Designing a minibinder against an SgcJ/EcaC family oxidoreductase

The target is an SgcJ/EcaC family oxidoreductase from a Saprospiraceae bacterium.

Target sequence: MIKSTVIILLSIFPLTGSVAQSEPGGSKADRKDIRDLVGDYQKAREDSDSLQLLSLLTDDADQLVSSGEWRKGKEELVKGMQRSSRNNEGRRSIEVEQIRFVGKAVAIADARYTISGNDPDSARRMWSTFICQRIDENWRIAAIRNMLPARPGN

Starting binder sequence: MSKKEKEKKESEAYFEIGADLLEMLKDPKVKDKEKVLKNVIDLLKLMKGNEEKKKKLAKKIIEYLSQ

Co-folded model of the target and the binder:
Amino acid sequence: MIKSTVIILLSIFPLTGSVAQSEPGGSKADRKDIRDLVGDYQKAREDSDSLQLLSLLTDDADQLVSSGEWRKGKEELVKGMQRSSRNNEGRRSIEVEQIRFVGKAVAIADARYTISGNDPDSARRMWSTFICQRIDENWRIAAIRNMLPARPGN
Amino acid sequence: MSKKEKEKKESEAYFEIGADLLEMLKDPKVKDKEKVLKNVIDLLKLMKGNEEKKKKLAKKIIEYLSQ
């Protein structure tokens, strides 16, 4: 008799509504699009596909290179990327480690960037941060910030 | 910057990108030279508002193909 009321209290709630509240950033599709964008960038750099590089960048995209060079404008980025590819020969691997959204139209992708030749002990390893912007339903790279880690303290 | 000045600057940059790709094609380590050359030709097609630079890049393509 008295235990009947307990069952009614447990029926539920659930709360189905609460599932929708837990997404503070971009959708699963947006996250896939950002990983694909960085992957397309990696492939274009590997293939020397300068037209593809131009299409992946916003018109006013900029890049801070690990040397401290600041390249401004998508054409200057592609020219600089061609120079960097000549000066740092090897296979490029870019592995996105985290994606964070800032509002609906901006994403920050932090990636481990490796350039390696035949000798893996001489590989050049750095961080690359890609600031991505949604324009007309498409994501493009708006900024690249490269950092070559310094030797740990002492 | 006016539209004409922007197109001229873009064409100057496309010339530099294309000329540099032609120089890269001299490196025997380039795997897909036909794809890189196609990139240069497509850059040439994008050059608007600067016929002198466009002709100059076309001449460099012909010089490359003649060697």

Every structure and binding outcome described here is computed rather than measured.

The first trial, L21Y in the binder's first helix, is predicted to strongly disfavor binding. Binder Leu21 rests against target Gln82, whereas the tyrosine variant cannot be placed reliably on the target. The ring may be too bulky here. The starting design remains the current lead.

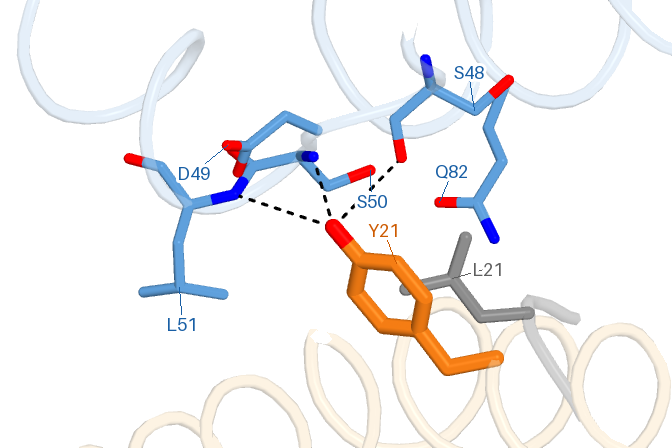
L21Y near target Ser48, Asp49, Ser50, Leu51 and Gln82, with the old side chain gray, the new one orange and target residues blue. These views use one predicted model apiece and draw its polar contacts as dashes; only those that persist from model to model count as bonds in the text.

With L21I, predicted engagement falls far below that of the current lead, and no dependable complex emerges. Isoleucine matches leucine in size and hydrophobicity but branches nearer the backbone, which suggests that shape matters beside target Gln82.

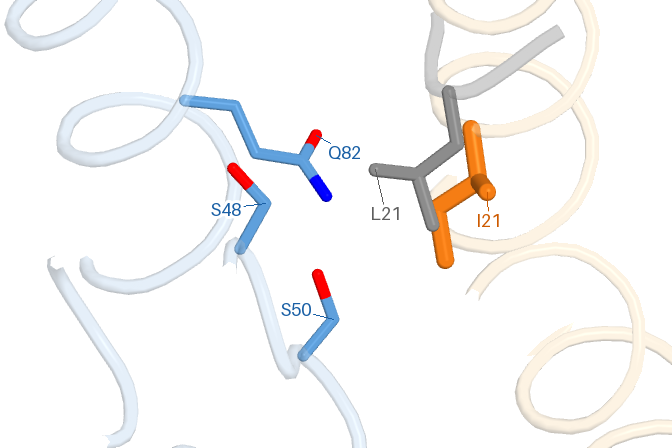
L21I beside target Ser48, Ser50 and Gln82.

Judged against the current lead, L21F confers much weaker predicted binding. The binder's placement is again uncertain. Phenylalanine lacks tyrosine's hydroxyl, so the ring itself is the likely problem in both variants.

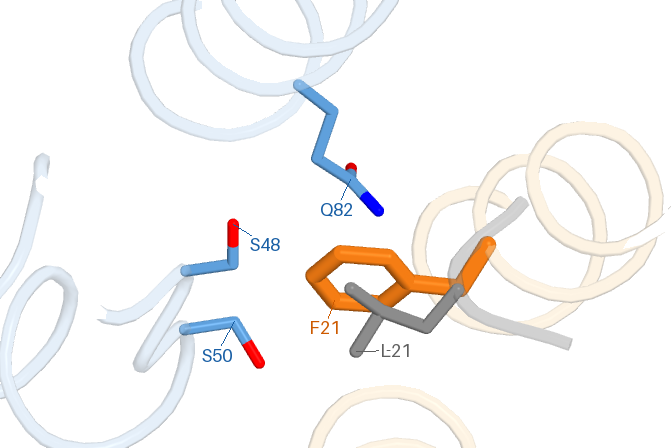
L21F beside target Ser48, Ser50 and Gln82.

D20Q, also in the first helix, strongly disfavors modelled binding. Binder Asp20 hydrogen-bonds to target Gln82 and forms a salt bridge with target Arg86. Glutamine bonds instead to the backbone of target Lys79, while binder Glu16 and Asn39 lose their packing against target Lys79 and Leu51, respectively. The longer side chain may shift how the binder sits.

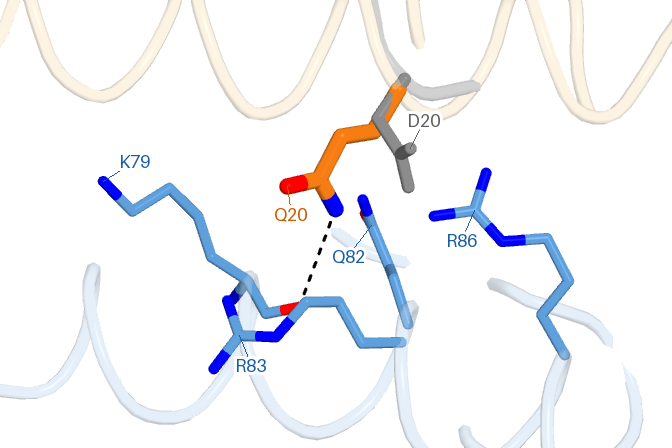
D20Q with target Lys79, Gln82, Arg83 and Arg86.

Together, A13H and L43E greatly reduce predicted engagement. Binder Ala13 touches target Glu75, and binder Leu43, in the second helix, lies against target Leu51. The variant finds no clear binding arrangement. A charge beside that leucine is plausibly costly, but either substitution could be responsible.

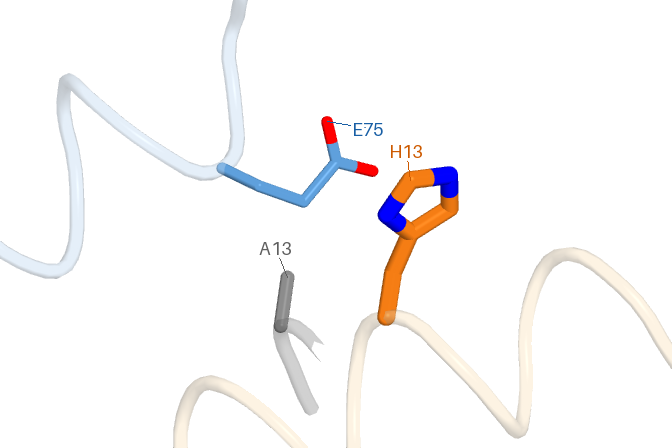
A13H beside target Glu75.

Compared with the current lead, D20Y gives far poorer predicted binding. Tyrosine cannot reproduce the salt bridge to target Arg86, and its ring may fit badly against the target helix, though the complex is too uncertain to show why it fails.

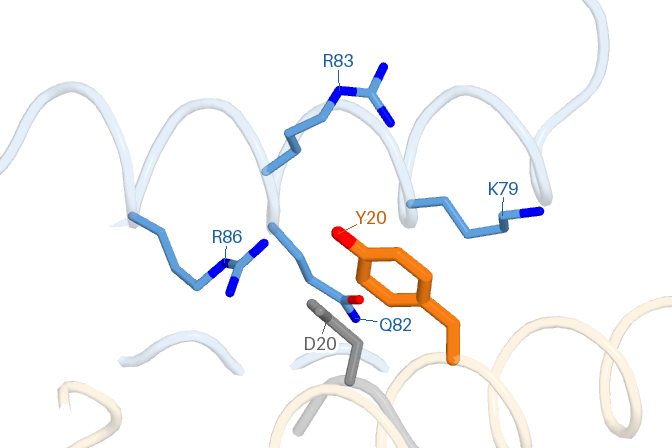
D20Y with target Lys79, Gln82, Arg83 and Arg86.

K35N with V36A, in the second helix, is expected to strongly disfavor binding. Binder Lys35 forms a salt bridge with target Asp47, while binder Val36 only grazes target Asp47 and Ser48. The variant has no reliable placement. Removing the positive charge is a likely cause, although this trial does not isolate it.

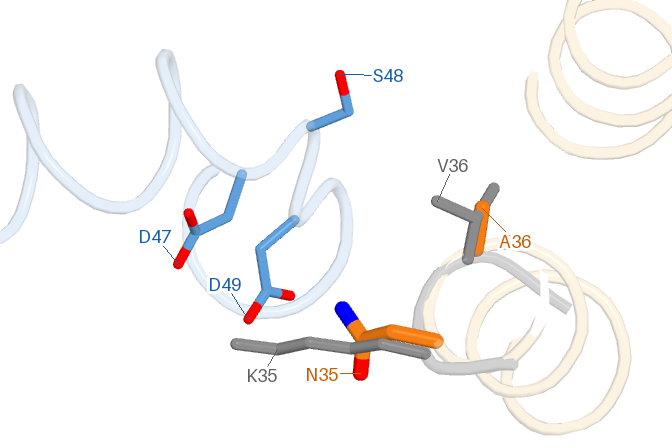
K35N and V36A near target Asp47, Ser48 and Asp49.

Combining E10D, A13S, E16D and L21Y sharply lowers predicted engagement and leaves the complex unresolved. In the current lead, binder Glu10 and Ala13 lie by target Glu75, and binder Glu16 pairs with target Lys79. L21Y is already damaging alone, so little can be learned about the other substitutions.

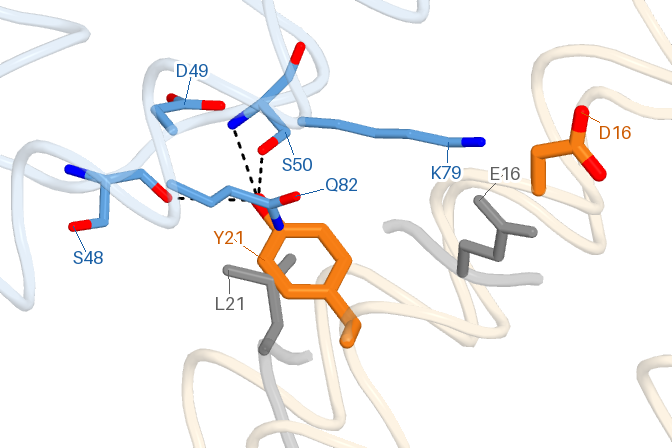
L21Y and E16D with target Ser48, Asp49, Ser50, Lys79 and Gln82.

Against the current lead, N39E confers greatly diminished predicted binding. Binder Asn39 nestles against target Asp49 and Leu51, hydrogen-bonding to Asp49 and to the backbone of target Ser50 and Leu51. Glutamate yields no trustworthy complex, perhaps because it cannot donate hydrogen bonds and would repel Asp49.

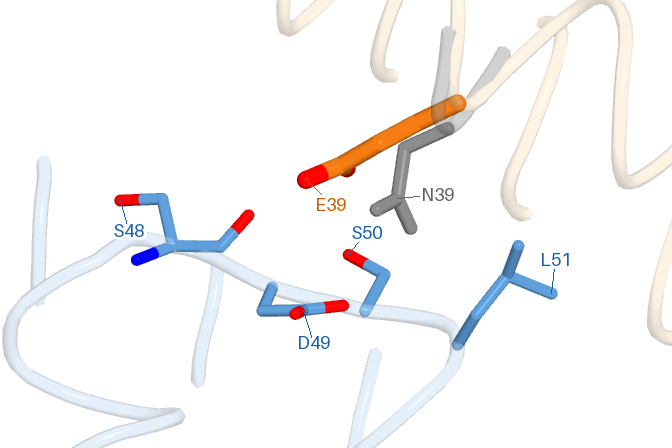
N39E beside target Ser48, Asp49, Ser50 and Leu51.

D20T has a roughly neutral influence on predicted binding and is not kept. Threonine trades aspartate's hydrogen bond and salt bridge for packing against target Gln82, while binder Leu21 loses touch with Gln82 and binder Met24 with target Ser48. The salt bridge thus seems dispensable when a compact side chain packs in its place.

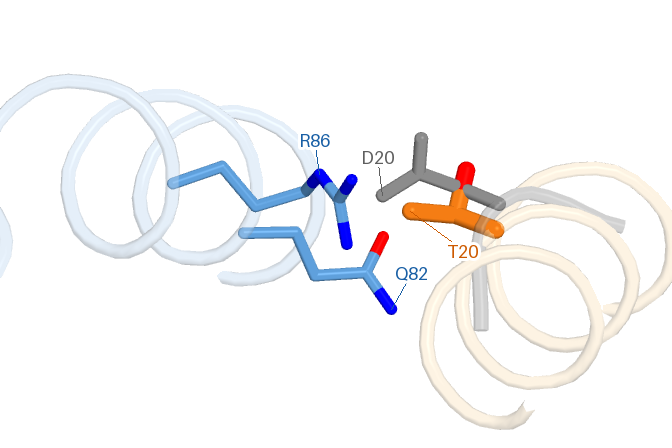
D20T with target Gln82 and Arg86.

A13I improves predicted engagement, and this variant becomes the current lead. Where alanine touches only target Glu75, isoleucine also reaches target Glu76 and Lys79, probably covering the hydrocarbon stems of these charged residues. Binder Glu10 gains packing against Glu75, and binder Tyr14 now hydrogen-bonds to it and touches target Leu54.

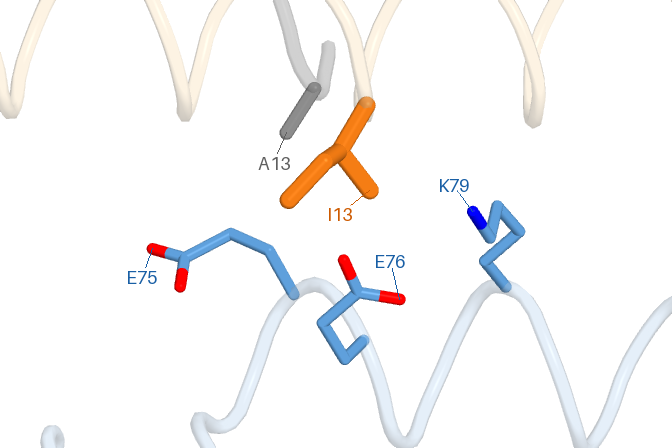
A13I with target Glu75, Glu76 and Lys79.

Judged against this new lead, E10Q, D20I, L21Q and L46M together confer better predicted binding, and all are carried forward. Binder Gln10 replaces a like-charge approach to target Glu75 with a hydrogen bond. Binder Asp20, by now salt-bridged to target Arg83 and Arg86, gives way to an isoleucine lying against both and against target Gln82. Binder Gln21 hydrogen-bonds to target Ser50 and the backbone of target Ser48, which leucine's side chain cannot do. Binder Met46 settles against target Leu51, which the old leucine only brushes.

Elsewhere, binder Met24 gains contact with target Arg86, binder Tyr14 loses its recent gains, and binder Glu16 loses a salt bridge to target Arg83. No single substitution can be credited with the improvement.

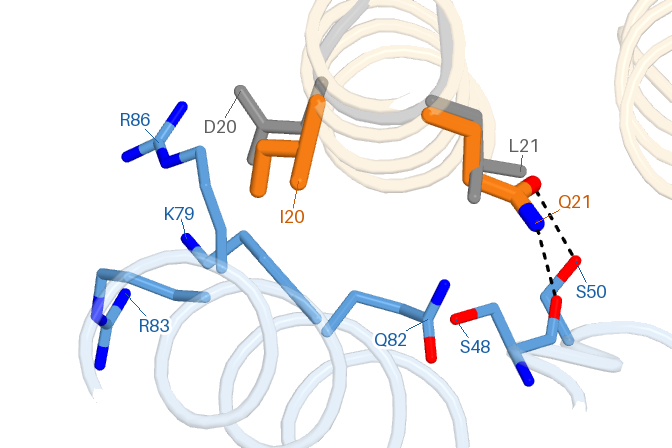
D20I and L21Q with target Ser48, Ser50, Lys79, Gln82, Arg83 and Arg86.

D27E with N50L, both in binder loops, favors modelled binding, and both join the current lead. Binder Asp27 sits near the like-charged target Glu89, whereas glutamate lightly touches target Arg86. Binder Glu23 also gains packing against Arg86. Binder position 50 makes no lasting target contact before or after. Reduced repulsion may help, but the contacts do not settle the cause.

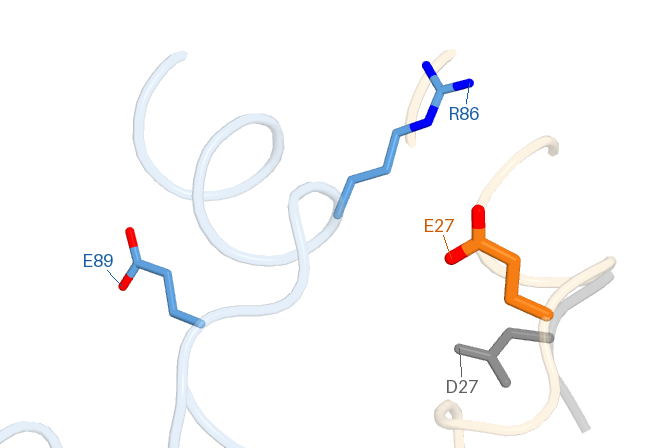
D27E near target Arg86 and Glu89.

With I17T and K35F, predicted engagement drops steeply and the binder has no clear placement. Binder Ile17 lies against target Val78 and Lys79, where threonine would offer less hydrophobic surface. Phenylalanine cannot keep binder Lys35's salt bridge to target Asp47. Either loss could matter.

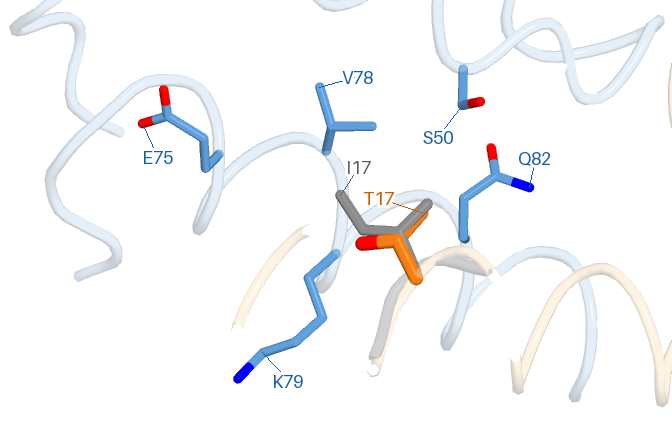
I17T laid onto the earlier design's pose, with target Ser50, Glu75, Val78, Lys79 and Gln82.

Relative to the current lead, E23L with N39G gives much weaker predicted binding and no dependable complex. Binder Glu23 rests against target Arg86, while binder Asn39 bonds to target Asp49 and touches target Leu51. Glycine removes that side chain and may loosen the helix, although E23L could also contribute.

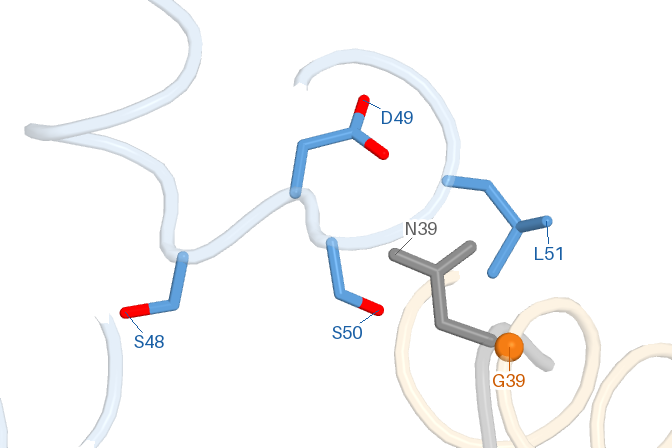
N39G laid onto the earlier design's pose, with target Ser48, Asp49, Ser50 and Leu51.

K35T alone strongly disfavors computed binding. Threonine still touches target Asp49 but loses the salt bridge to target Asp47. Binder Met46 also leaves target Leu51, though binder Tyr14 regains its hydrogen bond to target Glu75. This is the clearest sign that this acidic patch favors a long, positive side chain.

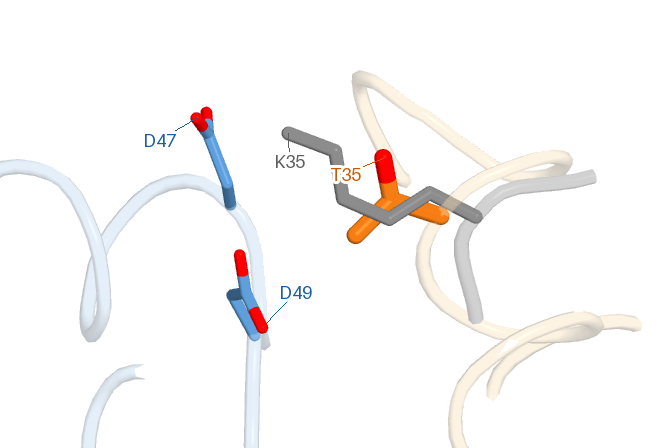
K35T beside target Asp47 and Asp49.

E16D leaves predicted engagement comparable to that of the current lead and is not adopted. Aspartate preserves both the packing and the salt bridge with target Lys79, suggesting that either acidic side chain serves.

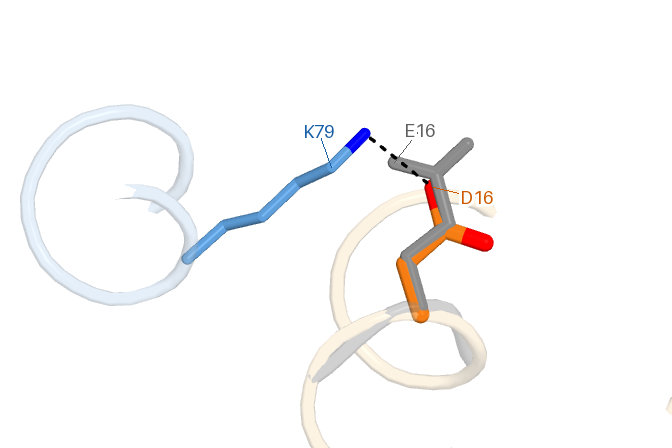
E16D beside target Lys79.

Judged against the current lead, I17E, E23K, E27D and L43F together confer far weaker predicted binding, with no reliable placement. They put a charge where binder Ile17 meets target Val78, bring lysine near the positive target Arg86, undo D27E, and set a ring where binder Leu43 meets target Leu51. Their effects cannot be separated.

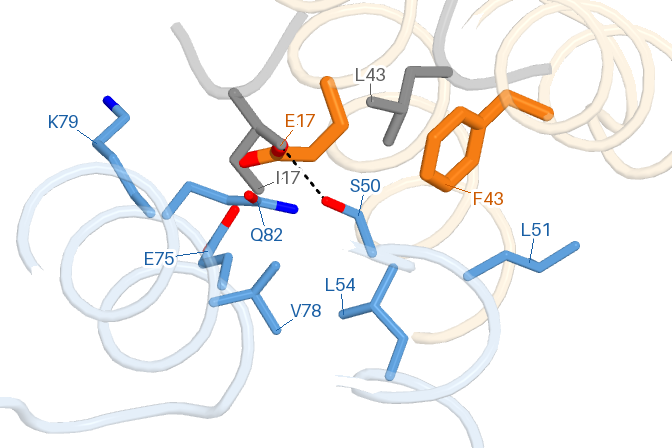
I17E and L43F near target Ser50, Leu51, Leu54, Glu75, Val78, Lys79 and Gln82.

The best design overall carries E10Q, A13I, D20I, L21Q, D27E, L46M and N50L. Its interface is modelled with confidence, and it is predicted to bind far better than the starting design.

Final binder sequence: MSKKEKEKKQSEIYFEIGAIQLEMLKEPKVKDKEKVLKNVIDLLKMMKGLEEKKKKLAKKIIEYLSQ

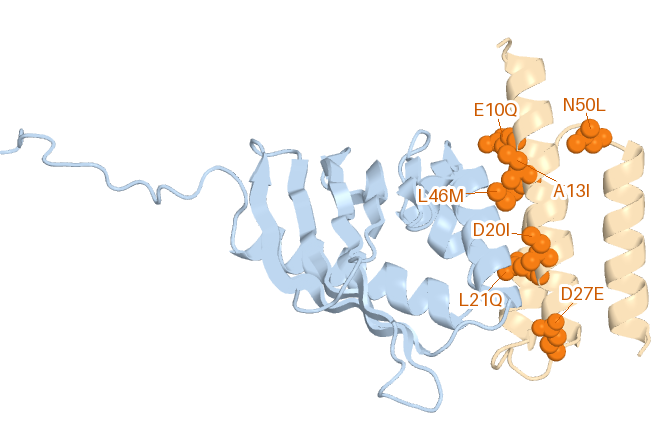
The final complex, with the target pale blue, the binder pale orange and side chains that differ from the start as orange spheres.

On the binder's first helix, the predictions favor aliphatic side chains along the target helix from Glu75 to Arg86. Ile13 has the most direct support, while Ile17, Ile20 and Met24 continue the packing. Polar residues flank them: binder Gln10 bonds to target Glu75, an acid at binder position 16 pairs with target Lys79, and binder Gln21 reaches target Ser48 and Ser50. Gln10, Ile20, Gln21, Met46 and the loop substitutions are supported only in combination.

On the second helix, the predictions favor a positive Lys35 opposite target Asp47, a hydrogen-bonding Asn39 at target Asp49, and hydrophobic Leu43 and Met46 around target Leu51. They disfavor aromatic rings or isoleucine at binder position 21, glutamine or tyrosine at 20, loss of the lysine at 35, and glutamate at 39. Less certainly, they also argue against glycine at 39 and polar or charged replacements for Ile17 and Leu43.